Researcher: What surface does the binder cover? The target is a Cellulomonas protein of the polyketide cyclase / dehydrase and lipid transport family.

Target sequence: MSRPVVVARTVALPLGEAWATAVDPRNRPRWVPLVRTAVDGLPLGVGTRVTALLGPFTARGVPGLPDRQTVETFEPPQDGRPGRAVLVRTGPVLRGATTVEVAPAGAGASTVTWSEEVHLAGPLPVGLTSALLAPVVHLVVRRLPGGLGREAARRVRR

Starting binder, a 66-residue minibinder: MSEEFKRRARELAREMYEVLGEELESEELKGDLREVINAILEVMLKNELAYRFVKKVFEKIKRALA

Here is the predicted structure of the unmutated complex.
């Protein structure tokens, strides 16, 4: 059985700024080591393709692990309502989904929640491959709150 | 799962840490690697298919690093 890894962070940013910061996959390399990302177009929206390469050894010629996602849901916050985005992993190796939610937290603050589910395409059981990948996913996901916090602090000072 | 198989899985995990850890620049990343490998080992100890898959992937990585 495949289970997502979920983390959350409250930051002192207004809802719109928290959303713009958290939803942009180009910020992940600044927060998570050994990840590179690209998007196929801006502004972000349904149908945008995101390609990430994961791994510590690409400088040594070991291929990075591709993580290709397409934005399936993109609902920016409006009128004080929470924002939500879902990016679905399309392969060729990784399947699953990323969900980013951003909600008001009172006093000009916002709570960002990430949910990451990853398993392998192909013939191996989903539950097995999800279990093998979960430790790596947890390592990545647990870095996101800290990265957002540092980014938020930088923006407040400006 | 036989005791010999469990020994092989533990040896694979140890080798993974030794080989991959040499490529990491920080003690923080080495600690992260150990955490990941220990969790993967727990899966391999319960499932021979997991062991075979992890070993295959690791052998490819070793060849690329050589």

Modeller: It covers a helical stretch, greasy from L128 to L139 and ending in R142 and R143, plus loops bearing L120, L124, F57, R60 and V62. The binder's second and third helices lie against that stretch, while its first helix and C-terminal end reach the F57 loop. Every structure and outcome here is computed, with no affinity measured.

Researcher: Does L65W make a tighter or looser binder than the starting design?

Modeller: Looser, by prediction. In the third helix, L65 rests against the target's F57, R60 and V62, with a backbone hydrogen bond to R60. Tryptophan trades these for P56, and the binder's L20 and E23 lose F57, suggesting that the large ring disturbs its neighbours.

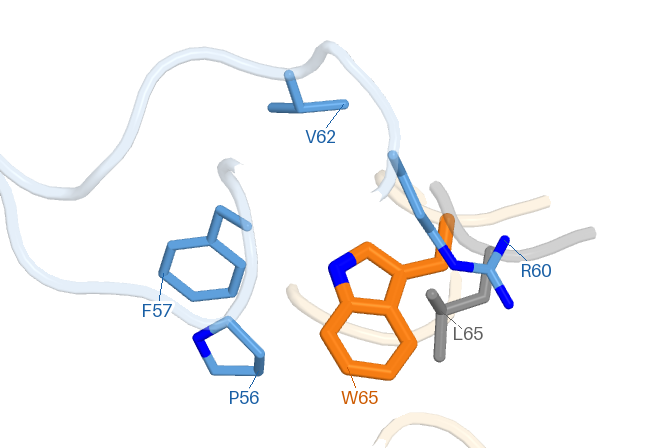
L65W near target P56, F57, R60 and V62, with the old side chain gray, the new one orange and target residues blue. In every panel, a dashed line is a polar contact in that particular model; the text follows the consensus of the predictions, so the two can differ.

Researcher: What would you expect from A9I, E27D and L49S together?

Modeller: Expect weaker binding. Positions 9 and 27 make no steady target contact. L49, in the third helix, meets the target's L124 and L128, whereas small, polar serine only grazes L128. Lost hydrophobic cover is a plausible cause, though the substitutions aren't separated.

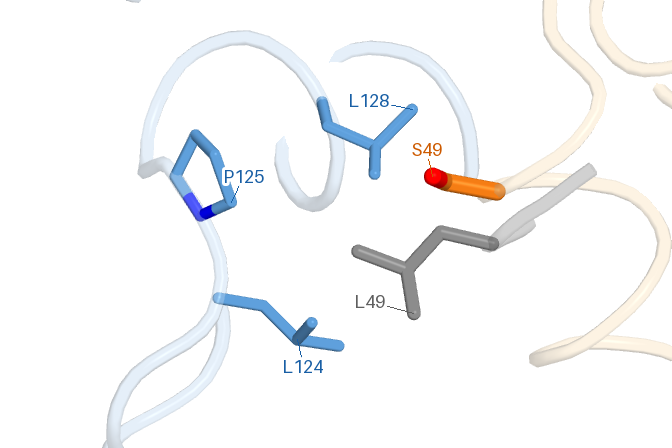
L49S beside target L124, P125 and L128.

Researcher: Is L20Y with I40F favourable or unfavourable?

Modeller: Unfavourable in the prediction, with no reliable placement of the binder. L20 in the first helix had touched the target's F57, and I40 in the second had brushed L132. Either aromatic ring might be too bulky.

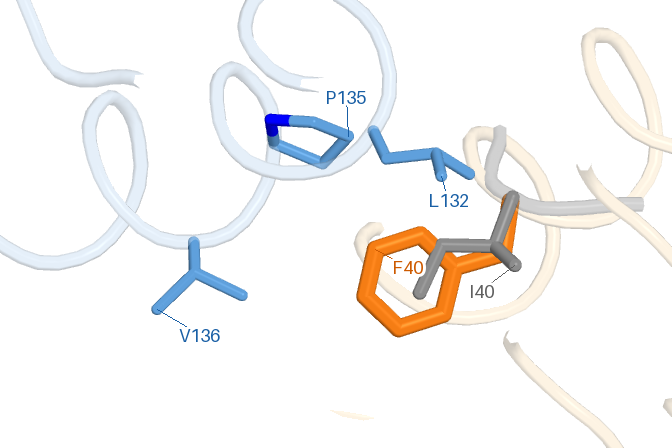
I40F beside target L132, P135 and V136.

Researcher: Would L20I loosen the hold?

Modeller: No, the predicted hold is about unchanged. Isoleucine, similarly sized and greasy, keeps the contact with the target's F57. The binder gains some contacts along that loop and loses the one with A131. The starting design remains the running best.

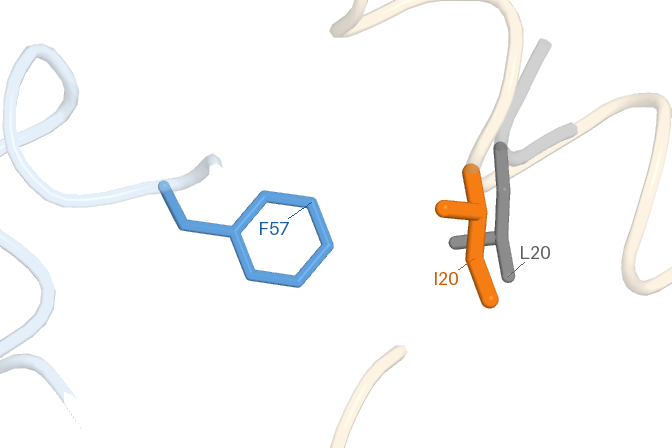
L20I beside target F57.

Researcher: Is the L29N variant going to bind worse?

Modeller: Yes, it is predicted to, and its position becomes uncertain. L29, in the second helix, has no steady target contact, so contacts don't explain this. Asparagine is a poorer helix former and may unsettle the binder itself.

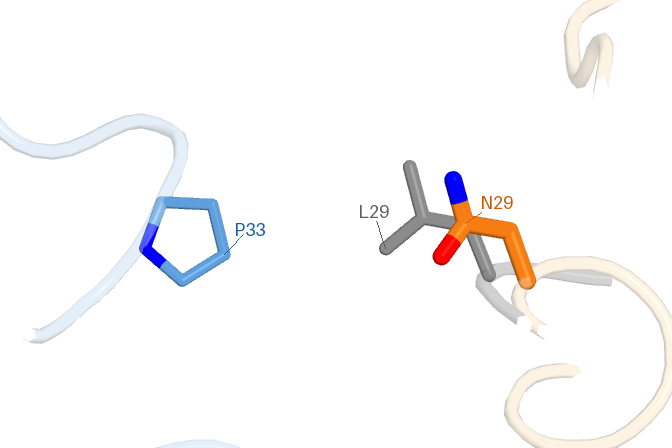
L29N near target P33.

Researcher: Tighter or looser with R7E and L65R?

Modeller: Looser, as modelled, with no dependable arrangement. R7 makes no steady target contact, but L65R puts a positive charge where leucine met the target's F57, R60 and V62. Repulsion from R60 is possible, though R7E could also contribute.

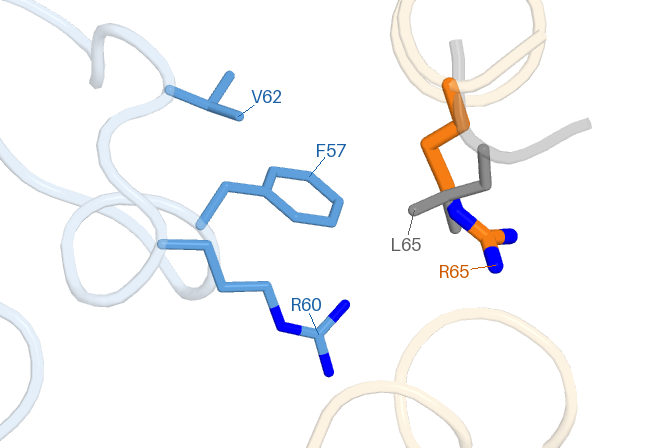
L65R beside target F57, R60 and V62.

Researcher: What would you expect from F5H?

Modeller: Expect stronger binding, and this becomes the running best. Neither residue at this first-helix position steadily touches the target, so the effect seems indirect. The binder's E23 adds side-chain contact with the target's R60, and L24 reaches F57, which L65 lets go.

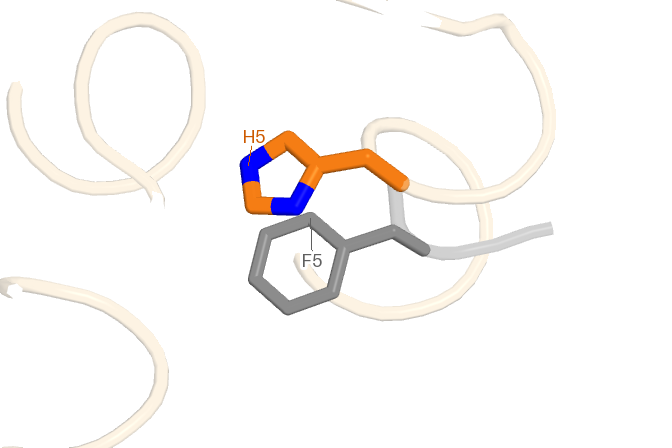
F5H, with no target residue close enough to draw.

Researcher: With H5 in place, is L65W favourable?

Modeller: Strongly unfavourable, by prediction. Position 65 exchanges the target's R60 and V62 for F57, while the binder's E23 and L24 lose F57 and A50 loses L128. The indole may displace its neighbours from F57.

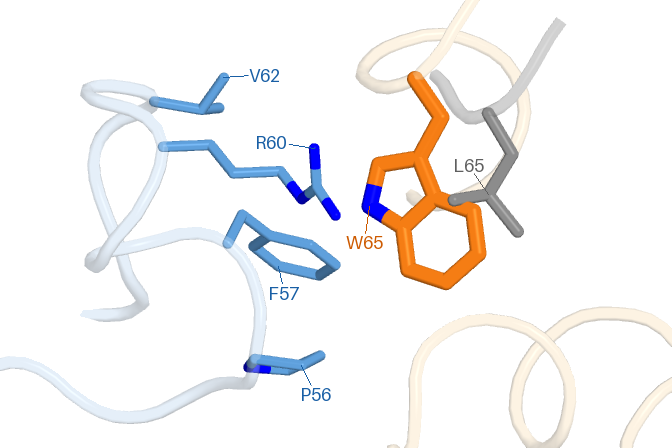
L65W near target P56, F57, R60 and V62.

Researcher: Would E22K with L65W loosen the hold?

Modeller: Yes, the modelled hold loosens greatly. Position 22 makes no steady target contact with either charge. W65 reaches the target's F57 and R60, but the binder's L20 and E23 lose F57, again suggesting competition for that ring.

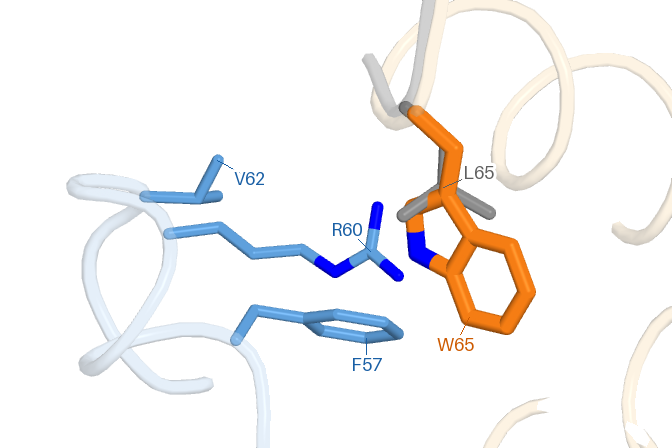
L65W beside target F57, R60 and V62.

Researcher: Will L24F with L65W bind worse?

Modeller: Yes, worse in the prediction. Position 24, in the loop after the first helix, moves from the target's F57 to L34, and W65 keeps only V62. The binder's N47 and A50 also lose L128, so the disturbance appears to spread across the interface.

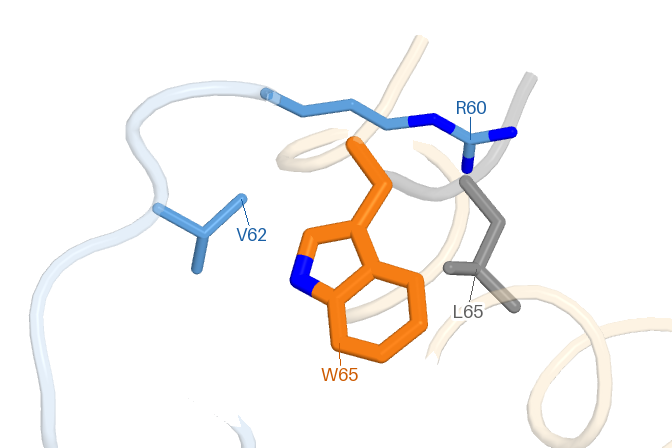
L65W beside target R60 and V62.

Researcher: Tighter or looser with E35Q and V54W?

Modeller: Much looser, computationally, with no trustworthy complex. Glutamine removes the charge behind E35's salt bridge to the target's R142. Tryptophan adds considerable bulk where V54, in the third helix, meets L132. Either could be responsible.

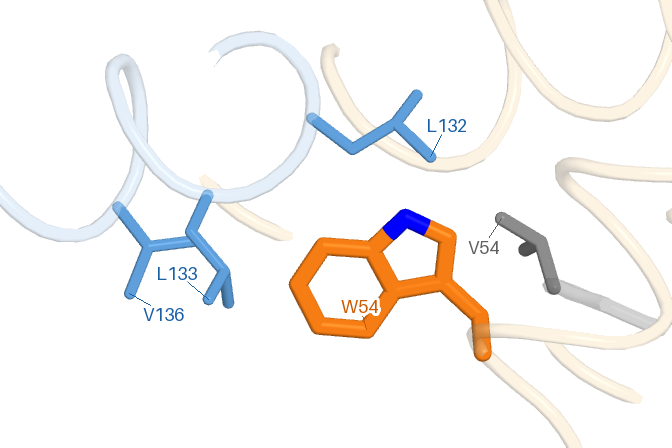
V54W beside target L132, L133 and V136.

Researcher: What would you expect from G21S, A39G and L65W?

Modeller: Expect stronger binding, and all three enter the running best. S21 has no steady target contact, and G39 in the second helix only skims P135, where alanine rested. W65 lies against the target's F57 and R60, with a backbone hydrogen bond to R60, although the binder's L20 and E23 lose F57. Since L65W alone fares badly on this background, one or both companions must matter. Perhaps losing the methyl at 39 lets the binder settle differently.

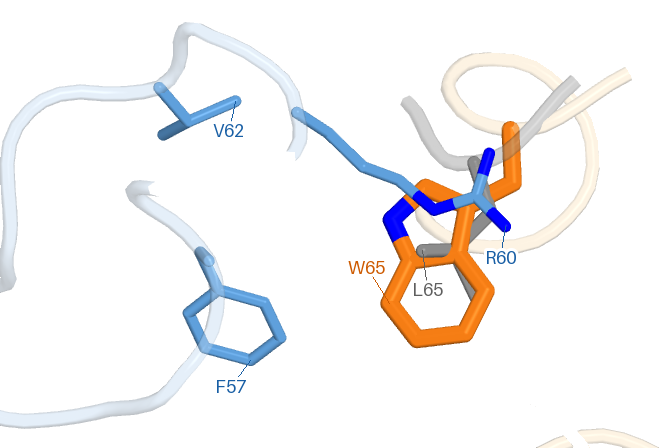
L65W beside target F57, R60 and V62.

Researcher: Is L24F with K56A favourable?

Modeller: Favourable, by prediction, and both are carried forward. L24 has no steady target contact at this stage, while phenylalanine reaches the target's P56, and aromatic rings often sit well against proline. The binder's E23 regains side-chain contact with F57 and R60. Its position 56 has no steady target contact either way, but K56A may share the credit.

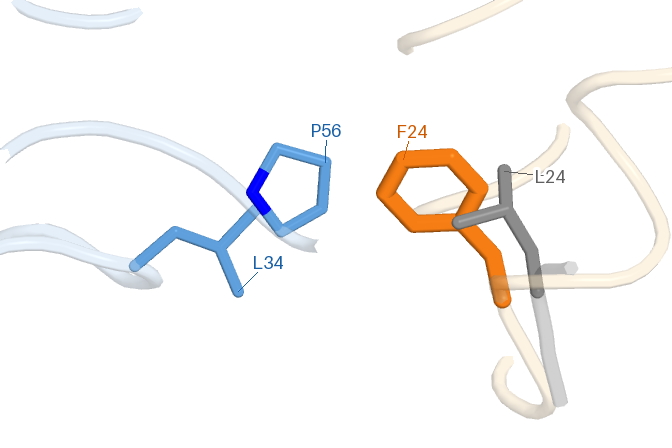
L24F beside target L34 and P56.

Researcher: Would V36I, I40L and W65Y loosen the hold?

Modeller: Yes, the predicted hold loosens sharply. Position 36 keeps the target's V136 and L139 but loses P135, and Y65 keeps F57 and R60. L40 presses more fully on L132, while the binder's V54 loses that residue and N47 loses L128. Reshaping the second helix's face may spoil the fit.

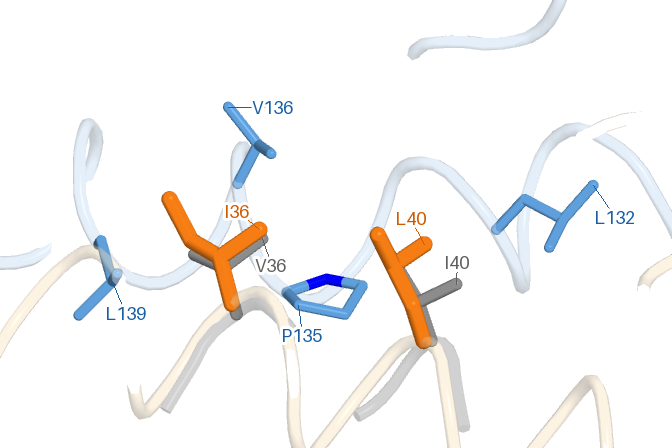
V36I and I40L beside target L132, P135, V136 and L139.

Researcher: Will F24L, I40Y and W65L bind worse?

Modeller: Yes, far worse as modelled, with no settled binding position. The reversions remove the rings that met the target's P56, F57 and R60. Tyrosine adds bulk and a hydroxyl where I40 lightly touched greasy L132 and P135. The effects can't be separated.

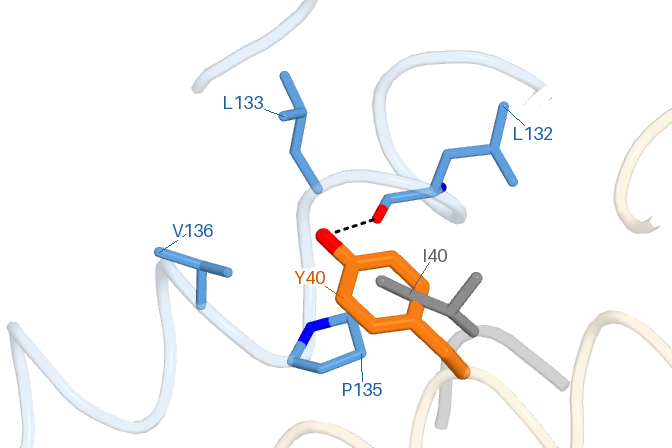
I40Y beside target L132, L133, P135 and V136.

Researcher: Tighter or looser with E28Y, D32E and V54Q?

Modeller: Predicted to be much looser, and the placement is unreliable. Tyrosine cannot keep E28's salt bridge to the target's R143. Glutamate lengthens the acid at 32 that paired with R142 and R143, and glutamine puts a polar group where V54 met L132. Any could hurt.

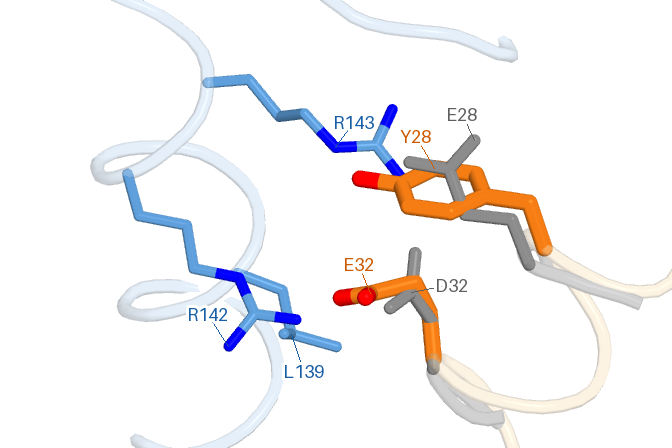
D32E and E28Y near target L139, R142 and R143, with the variant laid onto the earlier design's pose.

Researcher: What would you expect from V43Y and F53M?

Modeller: Expect much weaker binding, with no convincing complex. V43 sits against the target's A131 and L132, where tyrosine may not fit. F53 spans L120, L124 and L132, which flexible methionine may cover less well.

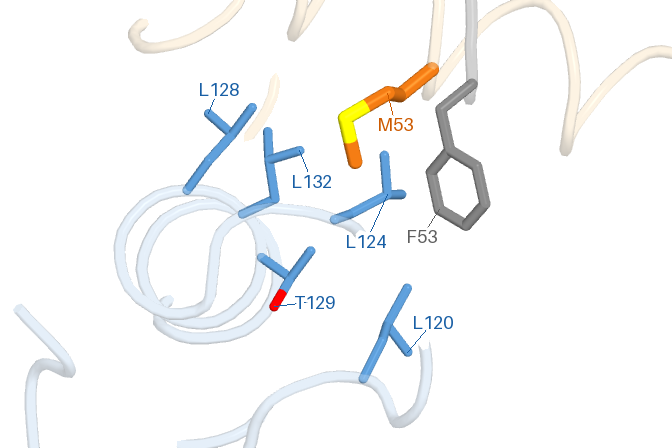
F53M beside target L120, L124, L128, T129 and L132.

Researcher: Is L41A with A50G favourable?

Modeller: Favourable in the prediction, making a new running best. Position 41 has no steady target contact before or after. Glycine at 50 only brushes the target's L128 and L132, which alanine touched more fully, while the binder's L49 gains P125. Trimming may let the third helix nestle closer, though neither substitution is isolated.

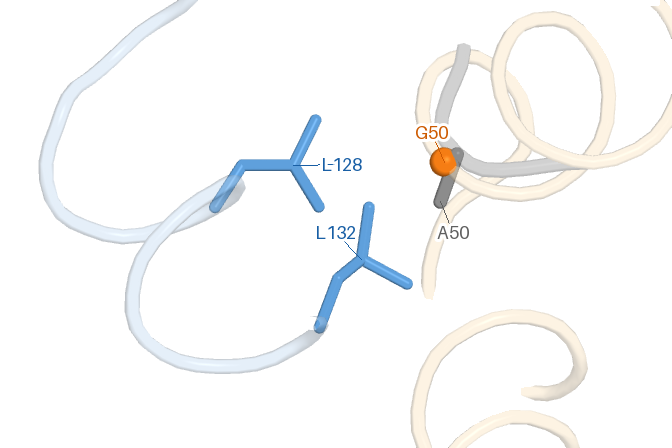
A50G beside target L128 and L132.

Researcher: Would I40L alone loosen the hold?

Modeller: Yes, by a large predicted margin. Isoleucine grazes the target's L132 and P135, whereas leucine leans firmly on L132. More contact isn't necessarily better: branching farther from the backbone may disrupt the fit. This could also help explain the V36I, I40L and W65Y result.

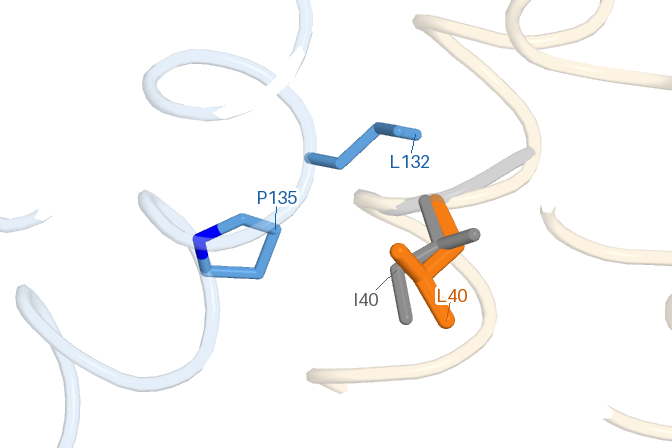
I40L beside target L132 and P135.

Researcher: Which design is best overall?

Modeller: The one carrying F5H, G21S, L24F, A39G, L41A, A50G, K56A and L65W. It is predicted to bind far better than the start, with a confidently modelled interface.

Final binder: MSEEHKRRARELAREMYEVLSEEFESEELKGDLREVINGIAEVMLKNELGYRFVKAVFEKIKRAWA

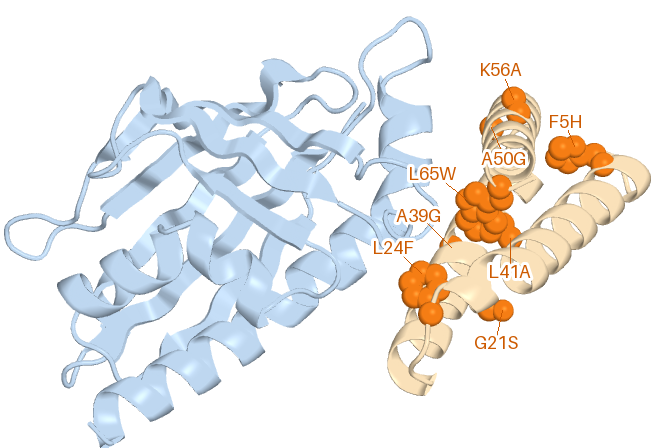
The whole final complex, with the target pale blue, the binder pale orange and side chains that differ from the start as orange spheres.

Researcher: What does this target want from a binder?

Modeller: The predictions favour compact hydrophobic residues at binder positions 36, 43 and 54 against the target's A131, L132, P135 and V136, with L49 and F53 covering the leucines from L120 to L132. They favour keeping the binder's acids: E28, D32 and E35 facing R142 and R143, and E23 facing R60.

At the target's loops, the best design uses leucine at 20, where isoleucine also serves, phenylalanine at 24 and tryptophan at 65. That tryptophan appears in improved designs only alongside S21 and G39. Glycines at 39 and 50 and alanines at 41 and 56 accompany gains, without individual credit.

The clearest substitutions to avoid are I40L and L29N. On evidence from combined substitutions, the predictions also disfavour large rings at 40, 43 and 54, polar residues at 49 and 54, and removing the acids that face the target's arginines.